# Designing a minibinder for a Brassica TPR domain protein

The target is an At2g35280-like TPR domain-containing protein from Brassica, possibly a single domain of it. The site is a largely helical surface that mixes hydrophobic and acidic side chains.

Target sequence: MVERPNISYGYGRMMESLLASNNLDAHYVKGMCEYFDLGNPVLGLYHLRIASKGAHKEAKYLYGVLLMATGMISKGKKILSKLTEDIGLESVETSWDNVQASLSHLTVEMKEVYVDSLISMEPELNCHPPGVNTVCYKCYHAYLMTEFFEMALGLNPAPAAA

Starting binder, 94 residues: SLDRFERENSNPDEVTPEQLIERVREVIEIARTIRDERKAAKFEAKLRELLAILRRDPTDEERREVFIILVALARIIKRKAAVSAAEAAADAAA

Predicted complex (target, then binder):
Amino acid sequence: MVERPNISYGYGRMMESLLASNNLDAHYVKGMCEYFDLGNPVLGLYHLRIASKGAHKEAKYLYGVLLMATGMISKGKKILSKLTEDIGLESVETSWDNVQASLSHLTVEMKEVYVDSLISMEPELNCHPPGVNTVCYKCYHAYLMTEFFEMALGLNPAPAAA
Amino acid sequence: SLDRFERENSNPDEVTPEQLIERVREVIEIARTIRDERKAAKFEAKLRELLAILRRDPTDEERREVFIILVALARIIKRKAAVSAAEAAADAAA
Repeated sequence: MVERPNISYGYGRMMESLLASNNLDAHYVKGMCEYFDLGNPVLGLYHLRIASKGAHKEAKYLYGVLLMATGMISKGKKILSKLTEDIGLESVETSWDNVQASLSHLTVEMKEVYVDSLISMEPELNCHPPGVNTVCYKCYHAYLMTEFFEMALGLNPAPAAA
Repeated sequence: SLDRFERENSNPDEVTPEQLIERVREVIEIARTIRDERKAAKFEAKLRELLAILRRDPTDEERREVFIILVALARIIKRKAAVSAAEAAADAAA
């Protein structure tokens, strides 16, 4: 499913009411916009964390990936592992598709801290012999993080939105 | 870690546009070995955007941005090329 942040921005008063009532979708959207569009990563992560703790699937995915991308690799892995245990790999892939759709109208740029994290995960990326063409349980975190980095590089745009 | 940056003596301020152009060309050749032709084409297109910037007398800021992007691309592309090579070897053995 595609979620359009611009529509959410257009309902500022409604957004404030939904946040006051702890609506998890509102926290997810607020978190994304603050992090990627408004230049407030601390506030963005705060809202994403709230939605993630409330078991919002897309928020938990994005929060876990951002933690890994910004150097908190162990914490991000724990969150993504828990998500995968709770909903299964197929549903995690759906959550990524939904996150991509939600981010399609925001500017997601490659950051130097992401490169540092990518480099630091090199041993993790070699967890099994070459020739395995399926994502294994031990290395799927590196796969998930690489998908996010490819989007930040402009290589994996969300499916076309009308 | 920063081991690769230190091992390559990779200070963005010390890398010339010409050195970056040479590195981009090397990474393009690696990208072409990726079995997924659509993804290989997207990687090459992005790398050629970097070449265009480097050939237009980039500012120091542009050069540093290209360096950061190129390091990320090279890492991702090399891994995908290694996966492609492994898949090809597995297919040949079957």

Nothing here comes from an assay; all structures and effects on binding are a model's predictions.

Residues cited with numbers above 100 belong to the target, and the rest to the binder. Initially, binder helix 4 supplies most contacts, helped by helix 3. Each variant is made from and compared with the current lead, at first the starting design.

## Helices 3 and 4 at the site

Variant 1 combines K42->Y, L73->E and E87->D. In the current lead, K42 grazes target L155 and P157, L73 rests on L153, and E87 has no steady partner. Is the predicted effect on affinity positive, negative or null?

Result: Strongly negative. The model cannot place the binder reliably. A charge against hydrophobic L153 is a plausible cause, though the swaps are not separated.

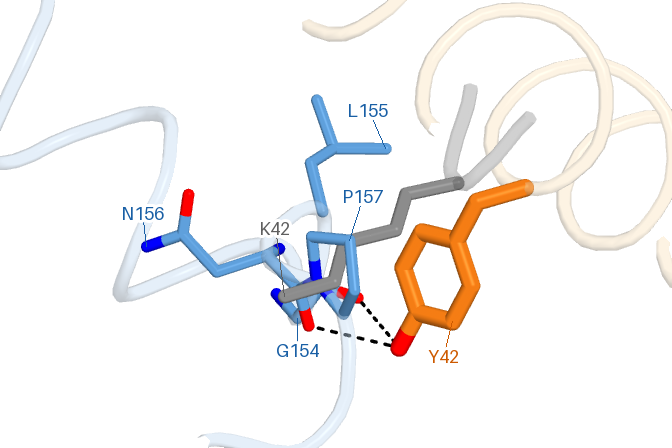
K42->Y beside target L155 and P157, with the old side chain gray, the new one orange and target residues blue. Dashes in these pictures mark polar contacts in a single prediction; only those that persist from model to model count as bonds in the text.

Variant 2 carries K42->Q, V71->F and A72->K. Beforehand, K42 brushes target L155 and P157, V71 meets V115, and A72 sits against M110 and L153. Is it correct that this variant outperforms the current lead in predicted binding?

Result: Incorrect; it underperforms badly. No dependable pose emerges, perhaps because larger side chains crowd the face of helix 4.

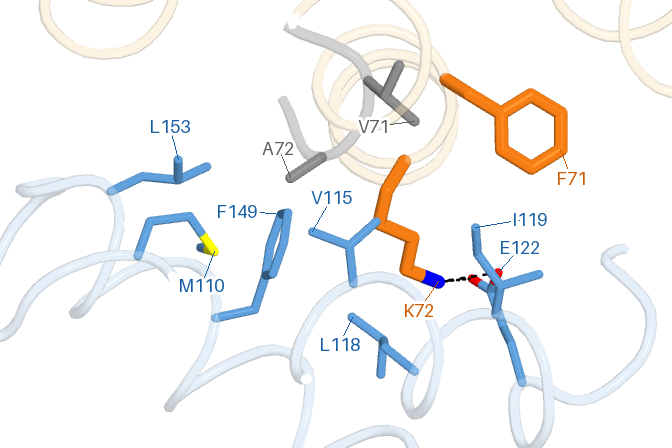
A72->K and V71->F near target M110, V115 and L153.

Variant 3 pairs R75->L with A86->T. R75 lies against target L118 and I119 and forms a salt bridge with E122, while A86 skims P130 and G131. Which verdict describes the predicted binding consequence?

Result: Improvement. This becomes the current lead. L75 keeps both hydrophobic partners without the salt bridge, and T86 settles on P130. The pose shifts, and R79 gains a hydrogen bond to the L118 backbone and contacts with E122 and P123. Leucine probably suits this nonpolar patch, but either swap could contribute.

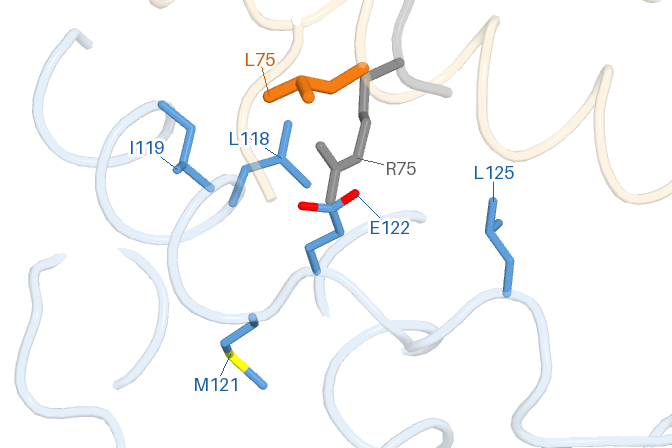
R75->L beside target L118, I119 and E122.

Variant 4 makes K39->M and L73->R. K39 forms a salt bridge with target E150, and L73 touches L153. How do these swaps change modelled binding?

Result: They erode it severely. No reliable pose is found. Methionine cannot form the salt bridge, and arginine brings charge to a hydrophobic contact; either may be responsible.

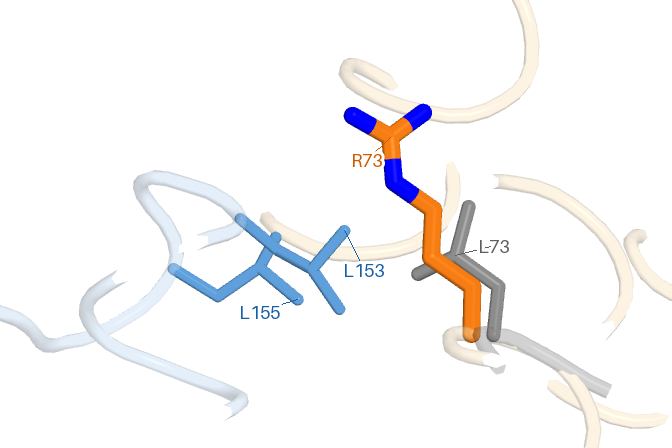
L73->R laid onto the earlier pose, near target L153 and L155.

Variant 5 joins E6->K, in helix 1, with A72->Y. E6 has no lasting target contact, while A72 meets M110. Is the variant predicted to hold the target as well as before?

Result: No, far less well. Its placement is uncertain. Both lysine and tyrosine at position 72 now accompany large losses, suggesting little spare room there.

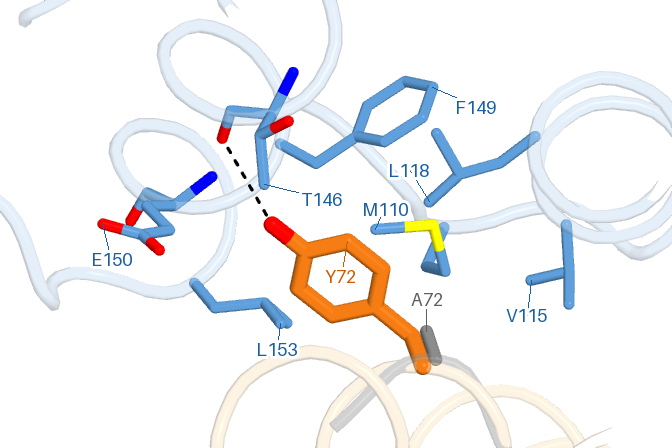
A72->Y among target M110, F149 and L153.

## The N-terminal loop and the helical face

Variant 6 introduces L2->Q, K46->Y and A82->N. Loop residue L2 touches target I119, K46 leans on L155, and A82 has no steady partner. Does predicted binding go up, go down or stay flat?

Result: Sharply down. Y46 reaches both L153 and L155, but Q2 lets go of I119, N82 remains unengaged, and R79 loses E122. Losing the hydrophobic contact at position 2 may outweigh anything tyrosine adds.

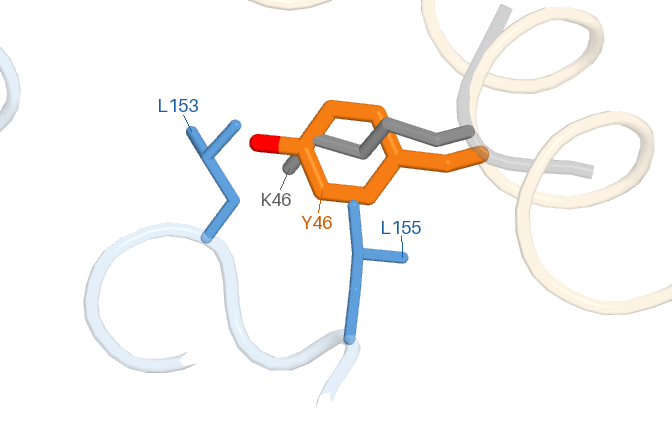
K46->Y beside target L153 and L155.

Variant 7 combines L2->I, A72->K and R79->A. L2 contacts target I119 and A72 contacts M110, while R79 hydrogen-bonds to the L118 backbone and lies along E122 and P123. Is the computed effect on affinity positive, negative or null?

Result: Negative, by a wide margin. There is no trustworthy pose. Crowding at position 72 again fits, although removing the R79 side chain could also matter.

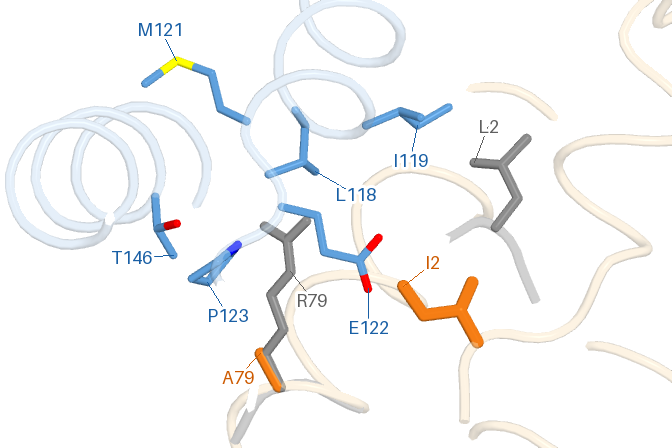
R79->A and L2->I laid onto the earlier pose, near target L118, I119, E122 and P123.

Variant 8 pairs R64->E with L73->Y. R64, in helix 4, makes no steady contact, while L73 rests on target L153. Is it correct to expect better binding than from the current lead?

Result: Incorrect; it is predicted to underperform greatly, with no clear pose. Acidic, basic and aromatic replacements all accompany losses, so position 73 probably favors leucine's size and nonpolar character, though none is tested alone.

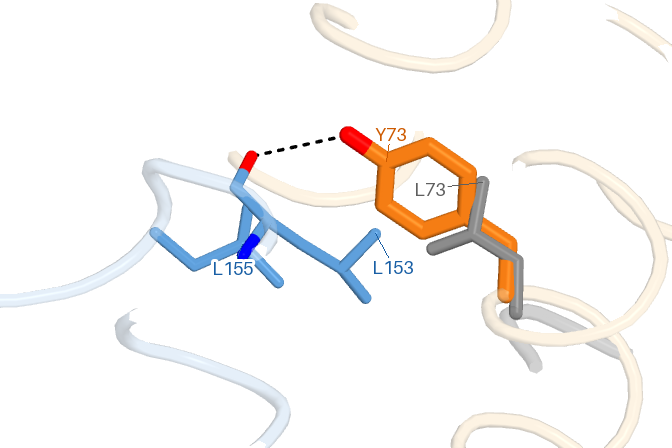
L73->Y beside target L153 and L155.

## Along helix 4 and around target E150

Variant 9 carries F67->R, I68->V and V83->I. Of the old residues, only I68 steadily touches the target, at E112. What is the modelled binding consequence?

Result: Improvement. All three swaps enter the current lead. V68 keeps E112, R67 has no steady partner, I83 reaches L125, and R79 adds a hydrogen bond to the M121 backbone. Isoleucine's extra reach may help, but its share is unknown.

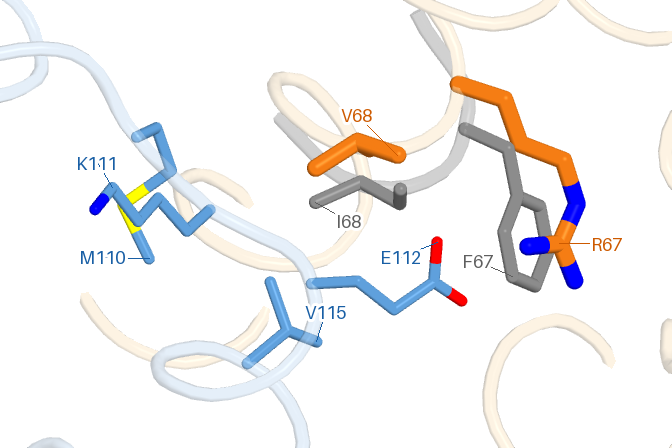
I68->V and F67->R near target E112 and V115.

Variant 10 makes F43->Y and L75->P. F43, in helix 3, lies on target L155, and L75 covers L118 and I119. Briefly, what do these swaps do to predicted binding?

Result: They erode it greatly. Y43 keeps L155 and hydrogen-bonds to E150, and I76 gains F149. However, P75 retains only L118, and R79 loses both backbone hydrogen bonds. Proline lacks the amide hydrogen a helix needs, so it may distort helix 4.

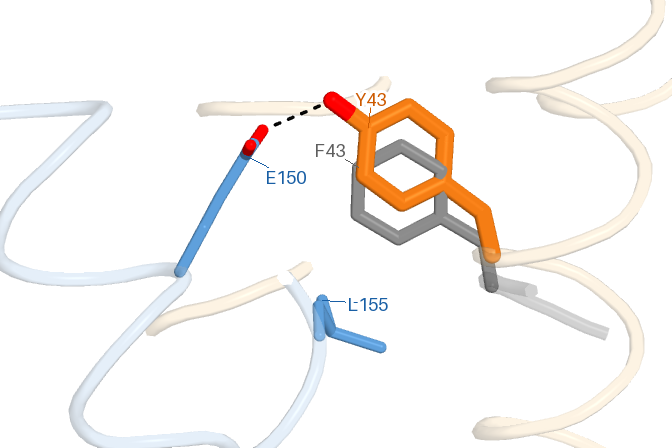
F43->Y beside target E150 and L155.

Variant 11 combines K39->R, F43->Y and R79->Q. K39 pairs with target E150, F43 touches L155, and R79 meets P123 and hydrogen-bonds to the L118 and M121 backbones. In the model, does the variant still hold on as well?

Result: Yes, and even better. It becomes the current lead. R39 keeps the salt bridge, Y43 adds a hydrogen bond to E150, and Q79 nestles against Y143 and hydrogen-bonds to T146. In the shifted pose, A72 and I76 gain F149 and L2 gains P123, while L75 loses I119, I76 loses L118, and K80 loses its bridge to E150. The new polar contacts may explain the gain. Y43 is evidently tolerated here, which points toward proline as the problem in variant 10.

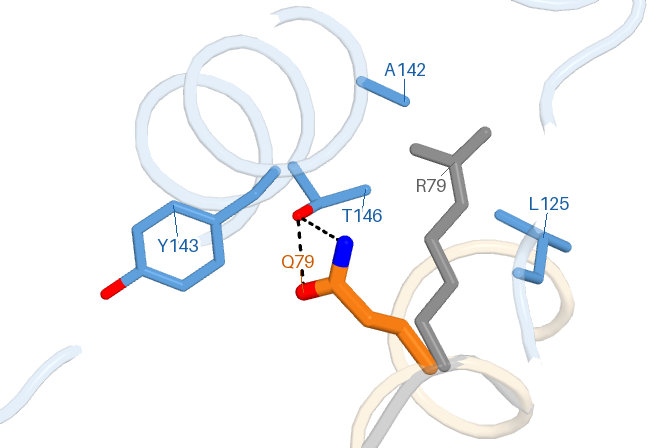
R79->Q near target Y143 and T146, with the old binder laid onto the new pose.

Variant 12 pairs R56->G with L75->P. Loop residue R56 has no steady partner, and L75 touches target L118. Is computed binding up, down or flat?

Result: Far down. The pose shifts, and P75 only grazes V115 and I119. L2 loses both partners and I76 trades E150 for L118, although R39 gains E147 and K42 gains L155. A disturbed helix is again the likely reason.

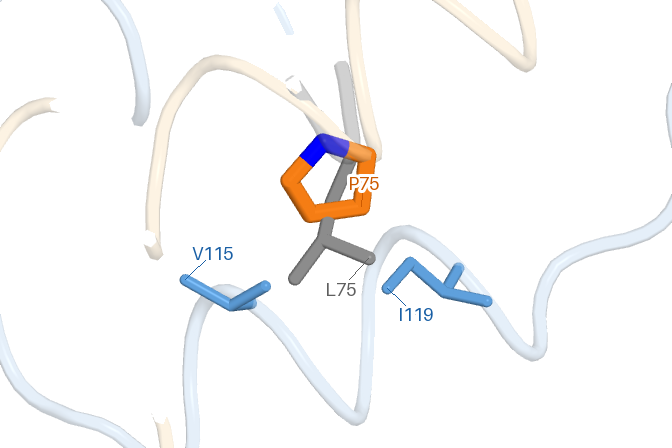
L75->P near target V115 and I119, with the old binder overlaid on the new pose.

## Helix 4 and the target loop around N126

Variant 13 introduces I69->N, I76->L and T86->E. I69 touches target L153, I76 sits among T146, F149 and E150, and T86 now meets P129. Is the expected effect on affinity positive, negative or null?

Result: About null, so the current lead stays. The pose shifts: N69 keeps L153, L76 contacts L118 and F149, and E86 touches L125 and hydrogen-bonds to the N126 backbone. Helix 3 gains polar contacts while L2, A72 and K78 lose packing, so the changes may cancel.

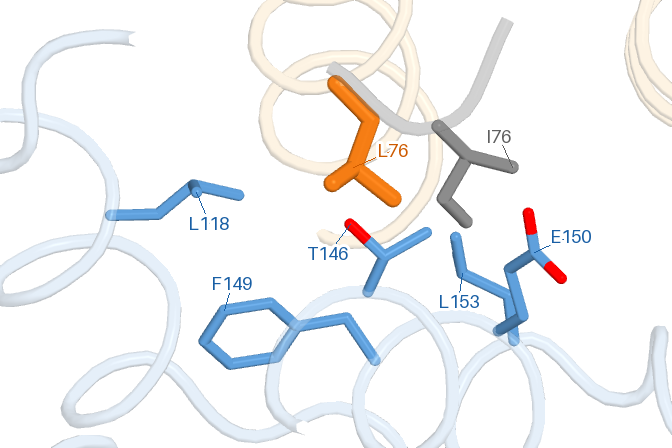
I76->L among target L118, T146, F149 and E150.

Variant 14 carries L75->P and T86->E, replacing residues that rest on target L118 and P129, respectively. Is it correct that it beats the current lead in modelled binding?

Result: Incorrect; it falls far short. The binder adopts a different pose, with P75 on I119 and E86 just brushing L125. Proline in this helix is once more the likelier cause.

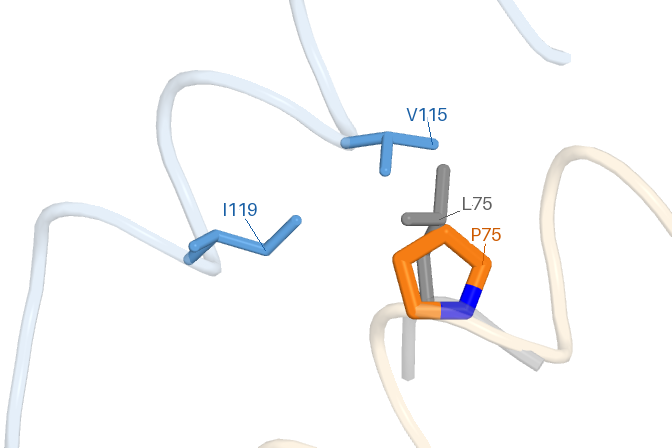
L75->P beside target V115 and I119, with the old binder superimposed on the new pose.

Variant 15 combines A31->L, in helix 2, with E65->K and T86->E. Only T86 has a steady target contact beforehand, with P129. What verdict sums up the predicted binding consequence?

Result: Decline. E86 hydrogen-bonds to N126, K65 skims E109, and L31 stays unengaged. The pose shifts, adding contacts for K42 and K46 but parting L2 from I119 and P123, and A72 from F149. That lost packing may explain the drop, though no one swap can be blamed.

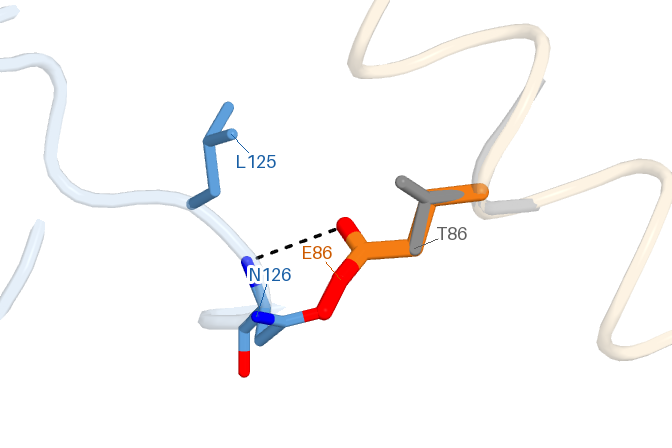
T86->E near target L125 and N126, with the old binder laid onto the new pose.

## The whole interface

The best design is variant 11, which carries R75->L, A86->T, F67->R, I68->V, V83->I, K39->R, F43->Y and R79->Q. Its predicted binding is far better than the start's, and its interface is modelled with confidence.

Final binder: SLDRFERENSNPDEVTPEQLIERVREVIEIARTIRDERRAAKYEAKLRELLAILRRDPTDEERREVRVILVALALIIKQKAAISATEAAADAAA

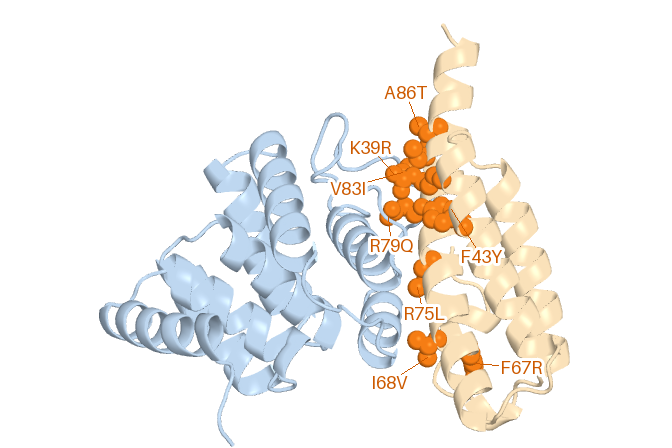
The final complex, with the target pale blue, the binder pale orange and side chains that differ from the start as orange spheres.

The predictions favor an unbroken helix 4 with a hydrophobic face: V71 on target V115, a small A72 against M110 and F149, L73 on L153, L75 on L118, and an aliphatic residue at 76 near F149. A nonpolar L2 covers I119 and P123.

Around that face, they favor polar partners: basic R39 and K80 for target E150 and E147, a tyrosine hydroxyl at 43 for E150, and Q79 for T146. Although the swaps always come in groups, the predictions argue against bulk at 72, charged or aromatic residues at 73, and proline at 75.